A minibinder against an actinomycete response regulatory domain

The starting design is a 74-residue minibinder that lays a helix and a strand against a response regulatory domain-containing protein from Actinomycetes. All structures and outcomes here are computed predictions, not measurements.

Target sequence: MTIRVVLADDQPLVRSGLRVLMADHPDLEVVGEAATGTEAVQLVTEVAPHVAVMDIRMPGMDGIEATRLITDGPATTRVLILTTFDEDERLRRSGRGFSWPARTRGASPCAPPR

Starting design: MSMKKYLESLKRVIEIAFEIYRRIRGSPRWEKIVAMLPTMTLDDNGNLISWRIELRDRNGEIVDEVSNEDLQAQ

Folding the sequences together gives this model.
């Protein structure tokens, strides 16, 4: 079974590397590419891929917001969320990877009950 | 750490994420999973020490996770 994939990243070098990765796997097919979160949401709506590889940092709408819109919508697309290269040093020093915000601003987990 | 080594480690984790997707696709048990979030621990040279992929629902809650230790146990 072919897995239809959309690549969403504003960095051409990263997108090219991901395209090469997908080409090495015959069951993965790149069916579209986007450079902004808005383009990614629109593309996912139009193409209904199985997986969107979504970079978090993109101009305009970021990948977190784009992921929320996709997963709240009618598509059954699953999102593979990536951090950007410029967060690399912070992730390495912290020993933590990227994490998804759990909720909207008004319900932040950073405001614990007292 | 070099950009090349970082990208090599990232590609490896992305490949693992697609292996996980292949296991969960079409499964009613895992229908609620909408996002996969990889976490990597790299050494100073960019070599992959460990990885974790969180499987999250539409509320952003972690439903399950897979790590390099879990794959070795298979």
């Amino acid at each position: 079974m072919t897995i239809r994939v959309v690549l969403a990243d504003d960095q051409p070098l990263v997108r090219s590397g991901l395209r090469v990765l997908m080409a090495d796997h015959p069951d993965l097919e790149v069916v579209g590419e986007a450079a902004t979160g808005t383009e990614a949401v629109q593309l996912v709506t139009e193409v209904a891929p199985h997986v969107a590889v979504m970079d978090i940092r993109m101009p305009g709408m970021d990948g977190i917001e784009a992921t929320r819109l996709i997963t709240d919508g009618p598509a059954t697309t699953r999102v593979l969320i990536l951090t950007t290269f410029d967060e690399d040093e912070r992730l390495r020093r912290s020993g933590r990877g990227f994490s998804w915000p759990a909720r909207t601003r008004g319900a932040s987990p950073c405001a614990p009950p007292r | 750490m070099s950009m090349k080594k970082y990208l090599e480690s990232l590609k490896r984790v992305i490949e693992i994420a697609f292996e996980i997707y292949r296991r969960i696709r079409g499964s009613p048990r895992w229908e609620k999973i909408v996002a996969m979030l990889p976490t990597m621990t790299l050494d100073d040279n960019g070599n992959l020490i460990s990885w974790r992929i969180e499987l999250r629902d539409r509320n952003g809650e972690i439903v399950d996770e897979v790590s390099n230790e879990d794959l070795q146990a298979q």

The binder's first helix covers a largely hydrophobic surface, with I14 against target L21, L80 and L82, and F18 among target V5, M22, L28, V51 and V53. At the rim, binder E15 hydrogen-bonds to target H25, and binder R22 forms a salt bridge with target D27. The binder's first strand pairs with target V79 and I81 through the backbones of V34 and M36. Each mutant is built on the best design so far, the working design, and compared with it.

1. The mutant carrying E15F+F18R is predicted to bind far more weakly than the starting design. Binder R18 leaves the hydrophobic pocket that phenylalanine filled and forms a salt bridge with target D27, while F15 gives up the hydrogen bond to target H25. The pose shifts, pulling binder I14 off target L80 and L82. Burying a charge is costly, so the vacated pocket is the likelier cause, though the mutations are not separated.

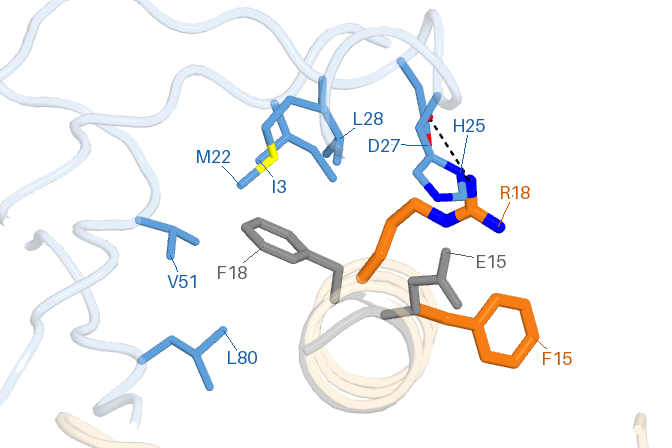
F18R and E15F near target M22, H25, D27 and L28, with old side chains gray, new ones orange and target residues blue. In every panel, a dashed line is a polar contact in that particular model; the text goes by what most predictions agree on, which may be fewer bonds.

2. For A17M+D44A, the predicted effect on binding is neutral. Binder M17 rests on target L80 as alanine did, and A44, in a loop, only grazes target E89. The longer methionine finds no new partner, and neighboring contacts are traded with no apparent gain. Neither mutation is kept.

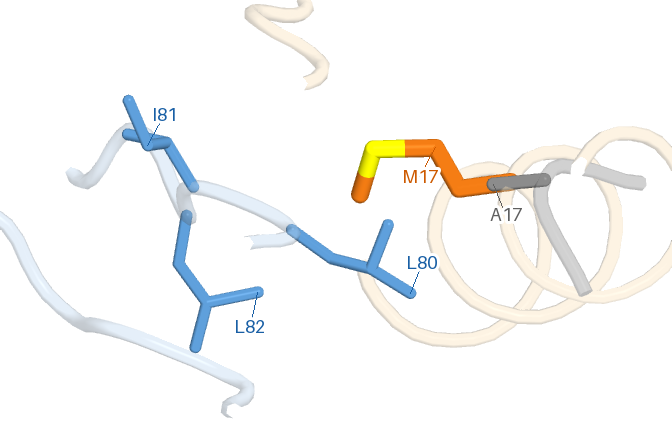
A17M beside target L80, I81 and L82.

3. The K11F+M36I mutant is expected to bind more tightly, and becomes the working design. Binder F11 retains lysine's contacts with target G17 and L21 and adds L18, while I36 preserves the strand pairing and the contact with target L80. The pose shifts, bringing binder F18 onto target L80. An aromatic ring plausibly suits this greasy helix face better than lysine, although isoleucine's preference for strands may also contribute.

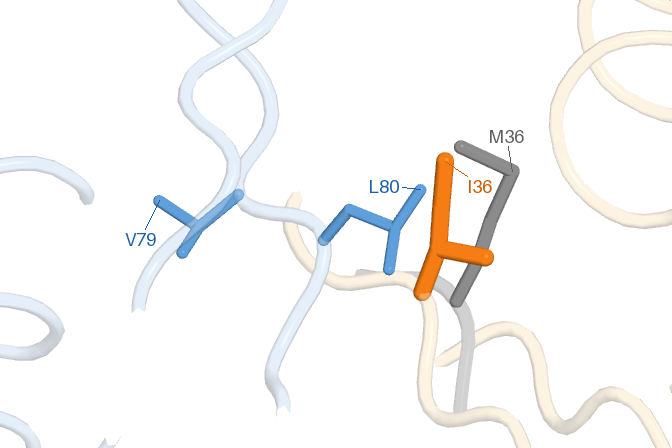
M36I beside target V79 and L80.

4. With F11Q+R22L+R25A, the binder is predicted to underperform the working design. Binder Q11 hydrogen-bonds to the backbone of target G17 but abandons L18 and L21. Binder L22 trades the salt bridge with target D27 for contact with target I3, which A25 no longer reaches. The loss of hydrophobic cover and the loss of the charge pair could each matter.

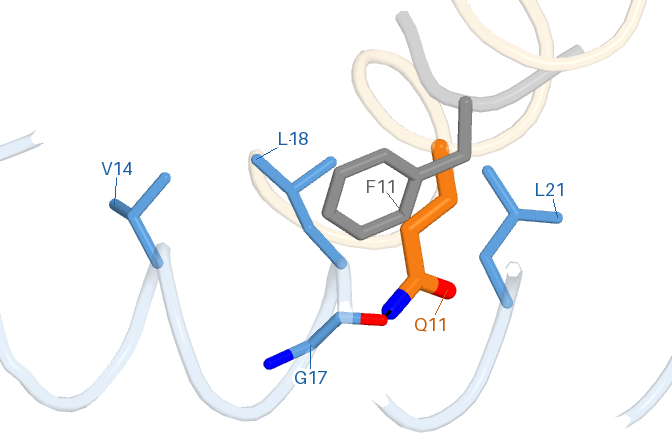
F11Q beside target V14, G17, L18 and L21.

5. The computed verdict on L37E+P38A is neutral, and the pair is not kept. Binder E37 holds on to target I81 but loses W100. Alanine at 38 supplies the amide hydrogen that proline lacks and forms backbone hydrogen bonds with target I81 and T83; in the shifted pose, binder M40 also pairs with target T83. The longer pairing may be offset by the lost contact, or may simply be worth little.

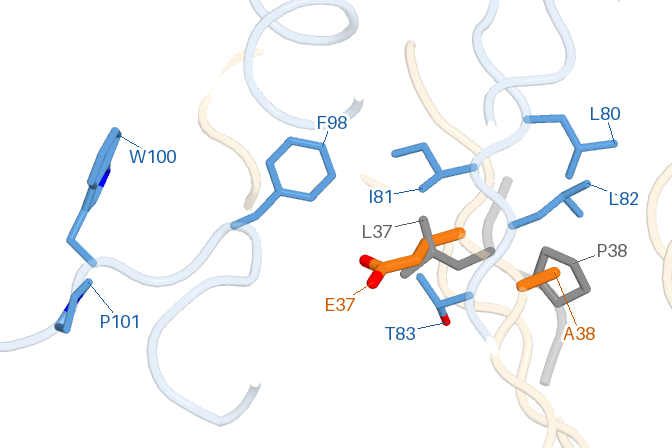
P38A and L37E near target L80, I81, T83 and W100.

6. M40T+R56F is expected to bind less tightly than the working design. Binder M40 had paired with the backbone of target S108, and R56 had hydrogen-bonded to that of target S99. The pose shifts, and neither replacement finds a steady partner. Losing these holds on the target's C-terminal stretch may explain the result.

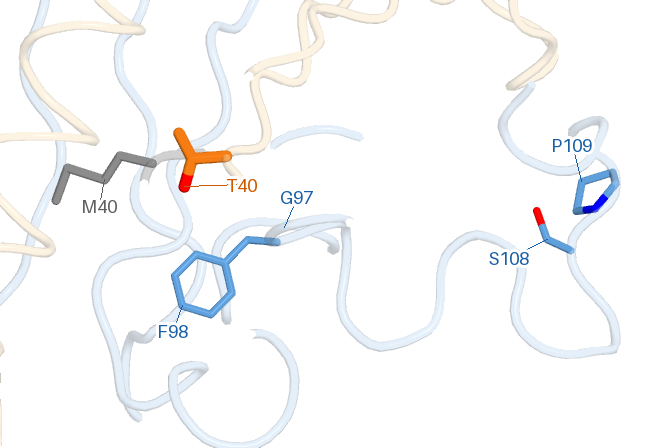
M40T near target G97, F98, S108 and P109.

7. The binder carrying L10F+E15S is predicted to match the working design. Binder F10 extends from target C110 to L82, A111 and P112, while S15 keeps the hydrogen bond to target H25 but no longer reaches L21. A larger hydrophobic residue seems tolerable at 10, and the glutamate at 15 dispensable, but neither mutation is retained.

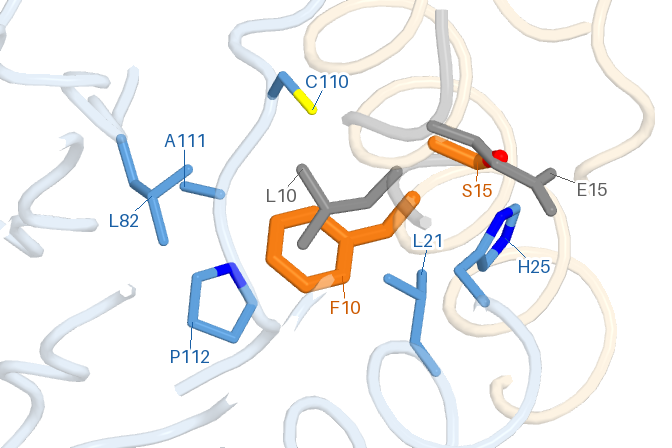
L10F and E15S near target L21, H25, L82 and C110.

8. R22S+M40K+R56D is computed to be unfavorable for binding. Binder S22 cannot replace the salt bridge with target D27. As the pose shifts, binder K40 and D56 lose the hydrogen bonds to target S108 and S99 and make only glancing contacts. This echoes mutants 4 and 6, again without singling out a position.

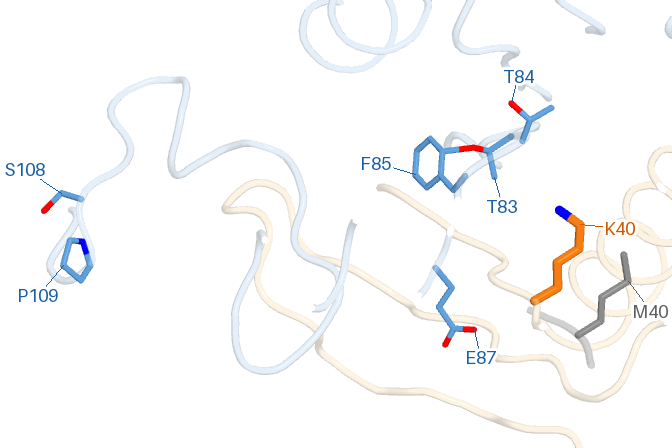
M40K near target T83, T84, F85 and S108.

9. The A17M+R25I+I36V mutant is predicted to bind less tightly. Binder M17 and V36 keep their predecessors' contacts, including target L80, whereas I25 loses target I3. The pose shifts, and binder E31 takes over from W30 in hydrogen-bonding to target R78. Since A17M was tolerated in mutant 2, suspicion falls on the lost arginine or the smaller side chain at 36, but the contacts do not decide it.

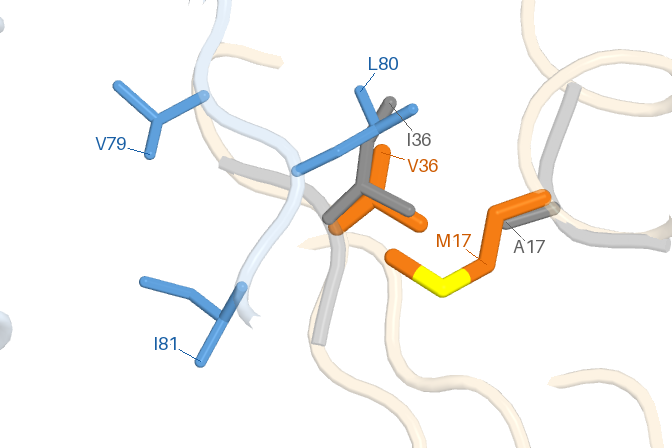
I36V and A17M near target V79, L80 and I81, with the old binder laid onto the new pose.

10. With L37V+R56K, modelled binding is level with the working design, which stays unchanged. Despite a shift in pose, binder V37 still meets target I81 and W100. Binder K56 exchanges the hydrogen bond to target S99 for contact with W100. That bond therefore looks replaceable, which weakens it as an explanation for mutants 6 and 8.

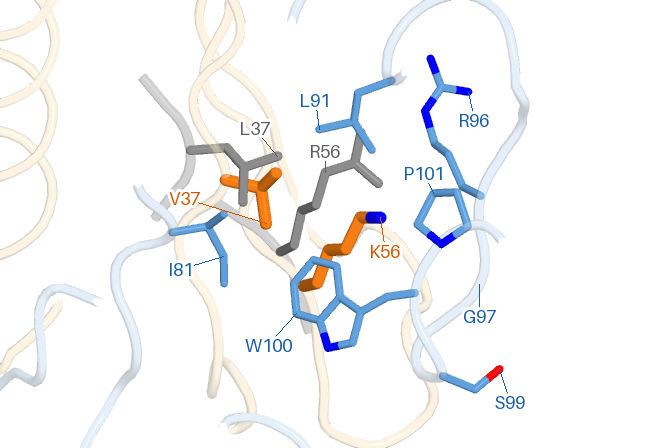
L37V and R56K near target I81, S99 and W100.

11. V34T+A35V is predicted to be favorable, and both mutations are carried forward. Binder T34 keeps valine's contact with target T71 and its backbone pairing with V79. Binder V35 leaves target F98 and only brushes T67, T71, V79 and I81. The pose adjusts so that binder I24 meets target R78 and binder P38 meets target I81. Direct contacts explain little here; an additional beta-branched residue may help set the strand.

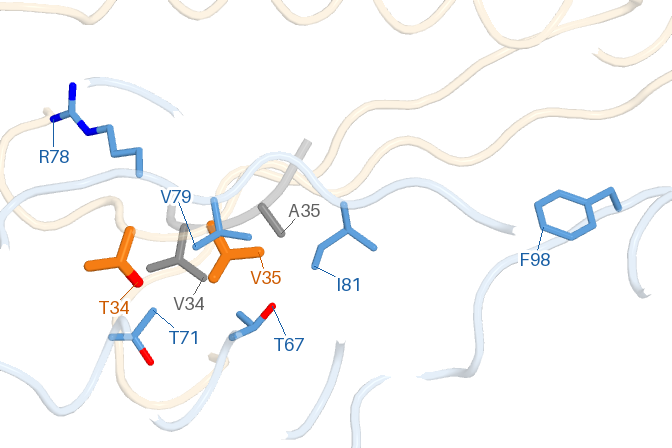
V34T and A35V near target T67, T71, V79 and I81.

12. The E15L+P38A mutant is expected to bind about as tightly as the working design, and is set aside. Binder L15 still touches target H25 but loses the hydrogen bond, along with the contact with target L21 and a possible repulsion from target D24. Binder A38 again pairs with target I81 and T83, and the helix resettles, moving F11 from target G17 toward M22. Once more, the extended pairing comes without a net gain.

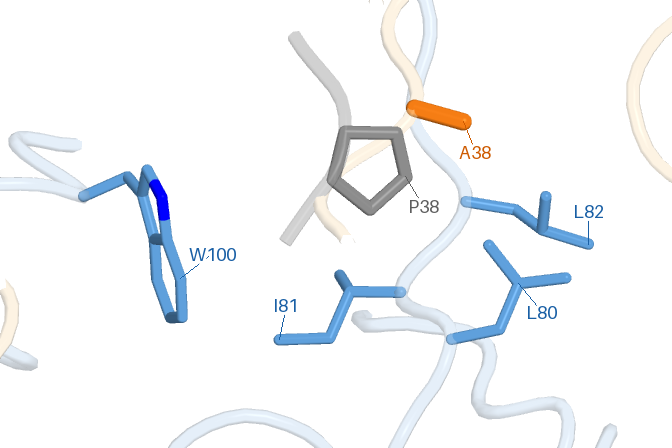
P38A near target L80, I81, L82 and W100.

13. The binder carrying L37M+L42Y is predicted to fall short of the working design. Binder M37 keeps target I81 and swaps W100 for F98, while position 42 has no steady target contact before or after. Binder P38 slips off target I81. These small changes do not clearly explain the loss, particularly as position 37 tolerated glutamate and valine.

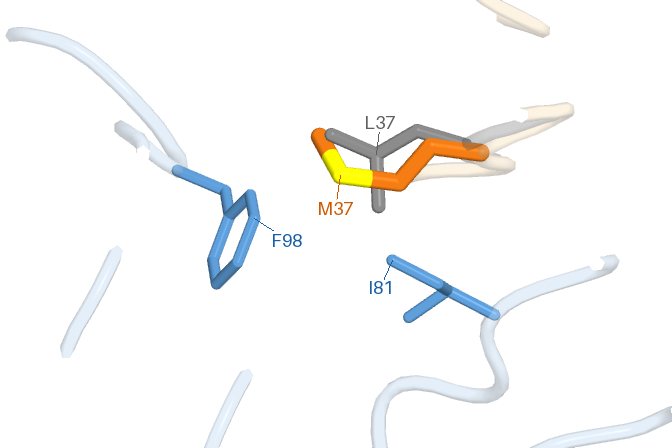
L37M beside target I81 and F98, with the old binder laid onto the new pose.

14. For F18M+I33V+P38A, the prediction is favorable, and this becomes the working design. Binder M18 stays with target V5, L28 and V51, gains I3, and releases M22, V53 and L80. Binder V33 keeps the backbone hydrogen bond to target R78, and A38 pairs with target I81 and T83. In the shifted pose, binder F11 reaches target M22 and binder L10 reaches target L18. As P38A gave no net gain in its earlier combinations, flexible methionine may accommodate this arrangement better than a rigid ring, though no mutation is isolated.

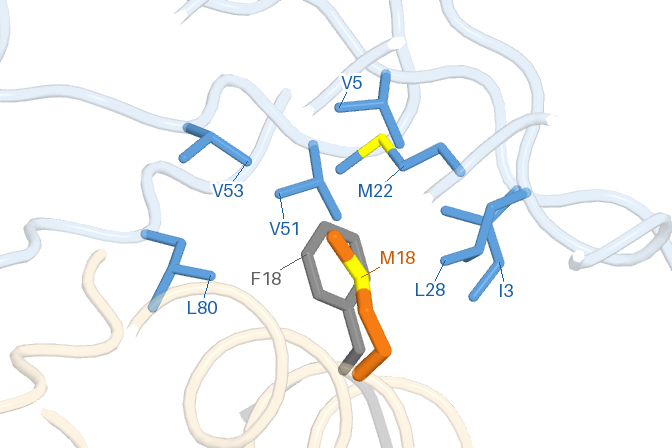
F18M among target I3, V5, M22, L28, V51, V53 and L80.

15. E8N+L10H is predicted to bind far less tightly, and the model cannot place the binder reliably, so new contacts cannot be read. Binder E8 had only skimmed target L21, whereas L10 lay against target L18 and L82. A polar histidine between those leucines is the more plausible cause, consistent with the earlier tolerance of phenylalanine, though asparagine could also weaken the helix.

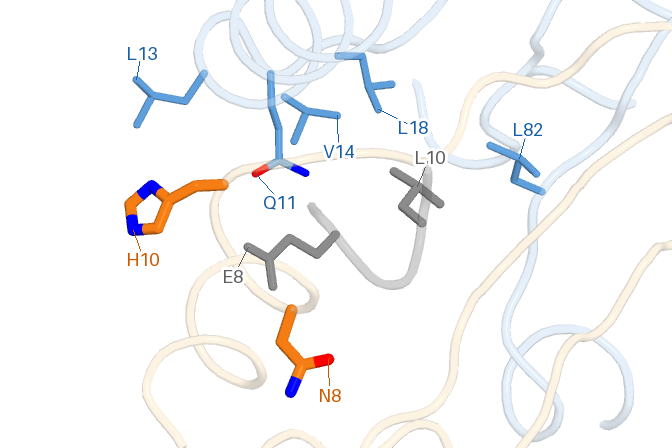
L10H and E8N near target V14, L18 and L82, with the mutant laid onto the earlier design's pose.

16. The Y21E+E61Y mutant is computed to match the working design and is not kept. Binder E21 loses target H50 but still touches I3 and V51, and forms a salt bridge with R78. Binder Y61 picks up target P101. A charge seems acceptable at 21, probably because an opposite charge lies within reach.

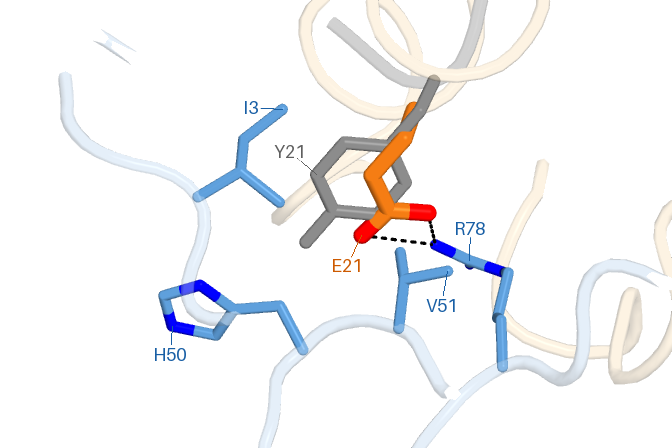
Y21E beside target I3, H50, V51 and R78.

17. The predicted effect of V33F+E54F is unfavorable. Binder F33 keeps the backbone hydrogen bond to target R78 and adds side-chain contact there, while position 54 remains without a steady partner. Binder W30 also moves against R78, but binder I24 loses it and binder T39 loses target F85. The new ring may crowd the loop, or F54 may disturb the binder itself.

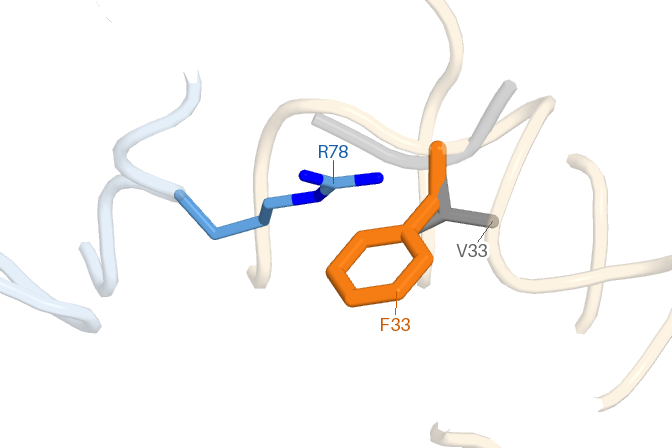
V33F beside target R78.

The best design overall is mutant 14, which carries K11F+F18M+I33V+V34T+A35V+M36I+P38A. It is predicted to bind far better than the starting design, with a confidently modelled interface.

Final design: MSMKKYLESLFRVIEIAMEIYRRIRGSPRWEKVTVILATMTLDDNGNLISWRIELRDRNGEIVDEVSNEDLQAQ

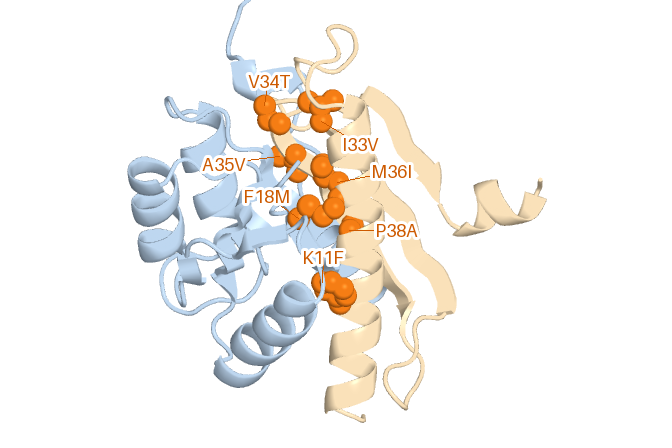
The final complex, with the target pale blue, the binder pale orange and side chains that differ from the start as orange spheres.

The predictions favor a binder that combines a hydrophobic helix face with a paired strand, although the evidence for each position comes from combined mutations. On the helix, they favor leucine at 10, phenylalanine at 11 and isoleucine at 14, together covering target L18, L21, M22, L80 and L82. Position 18 suits a hydrophobic side chain, methionine in the best design, for the pocket around target V5, L28 and V51. At the rim, they favor retaining binder R22 opposite target D27, and R25 nearby, while positions 15 and 21 are more forgiving.

Along the strand, the favored arrangement is backbone pairing from binder 34 to 40 with target V79, I81, T83 and F85, using beta-branched residues at 34 to 36, alanine at 38 and methionine at 40. The predictions argue against polar or charged side chains at binder 10, 11 and 18, and, more tentatively, against a bulky ring at 33.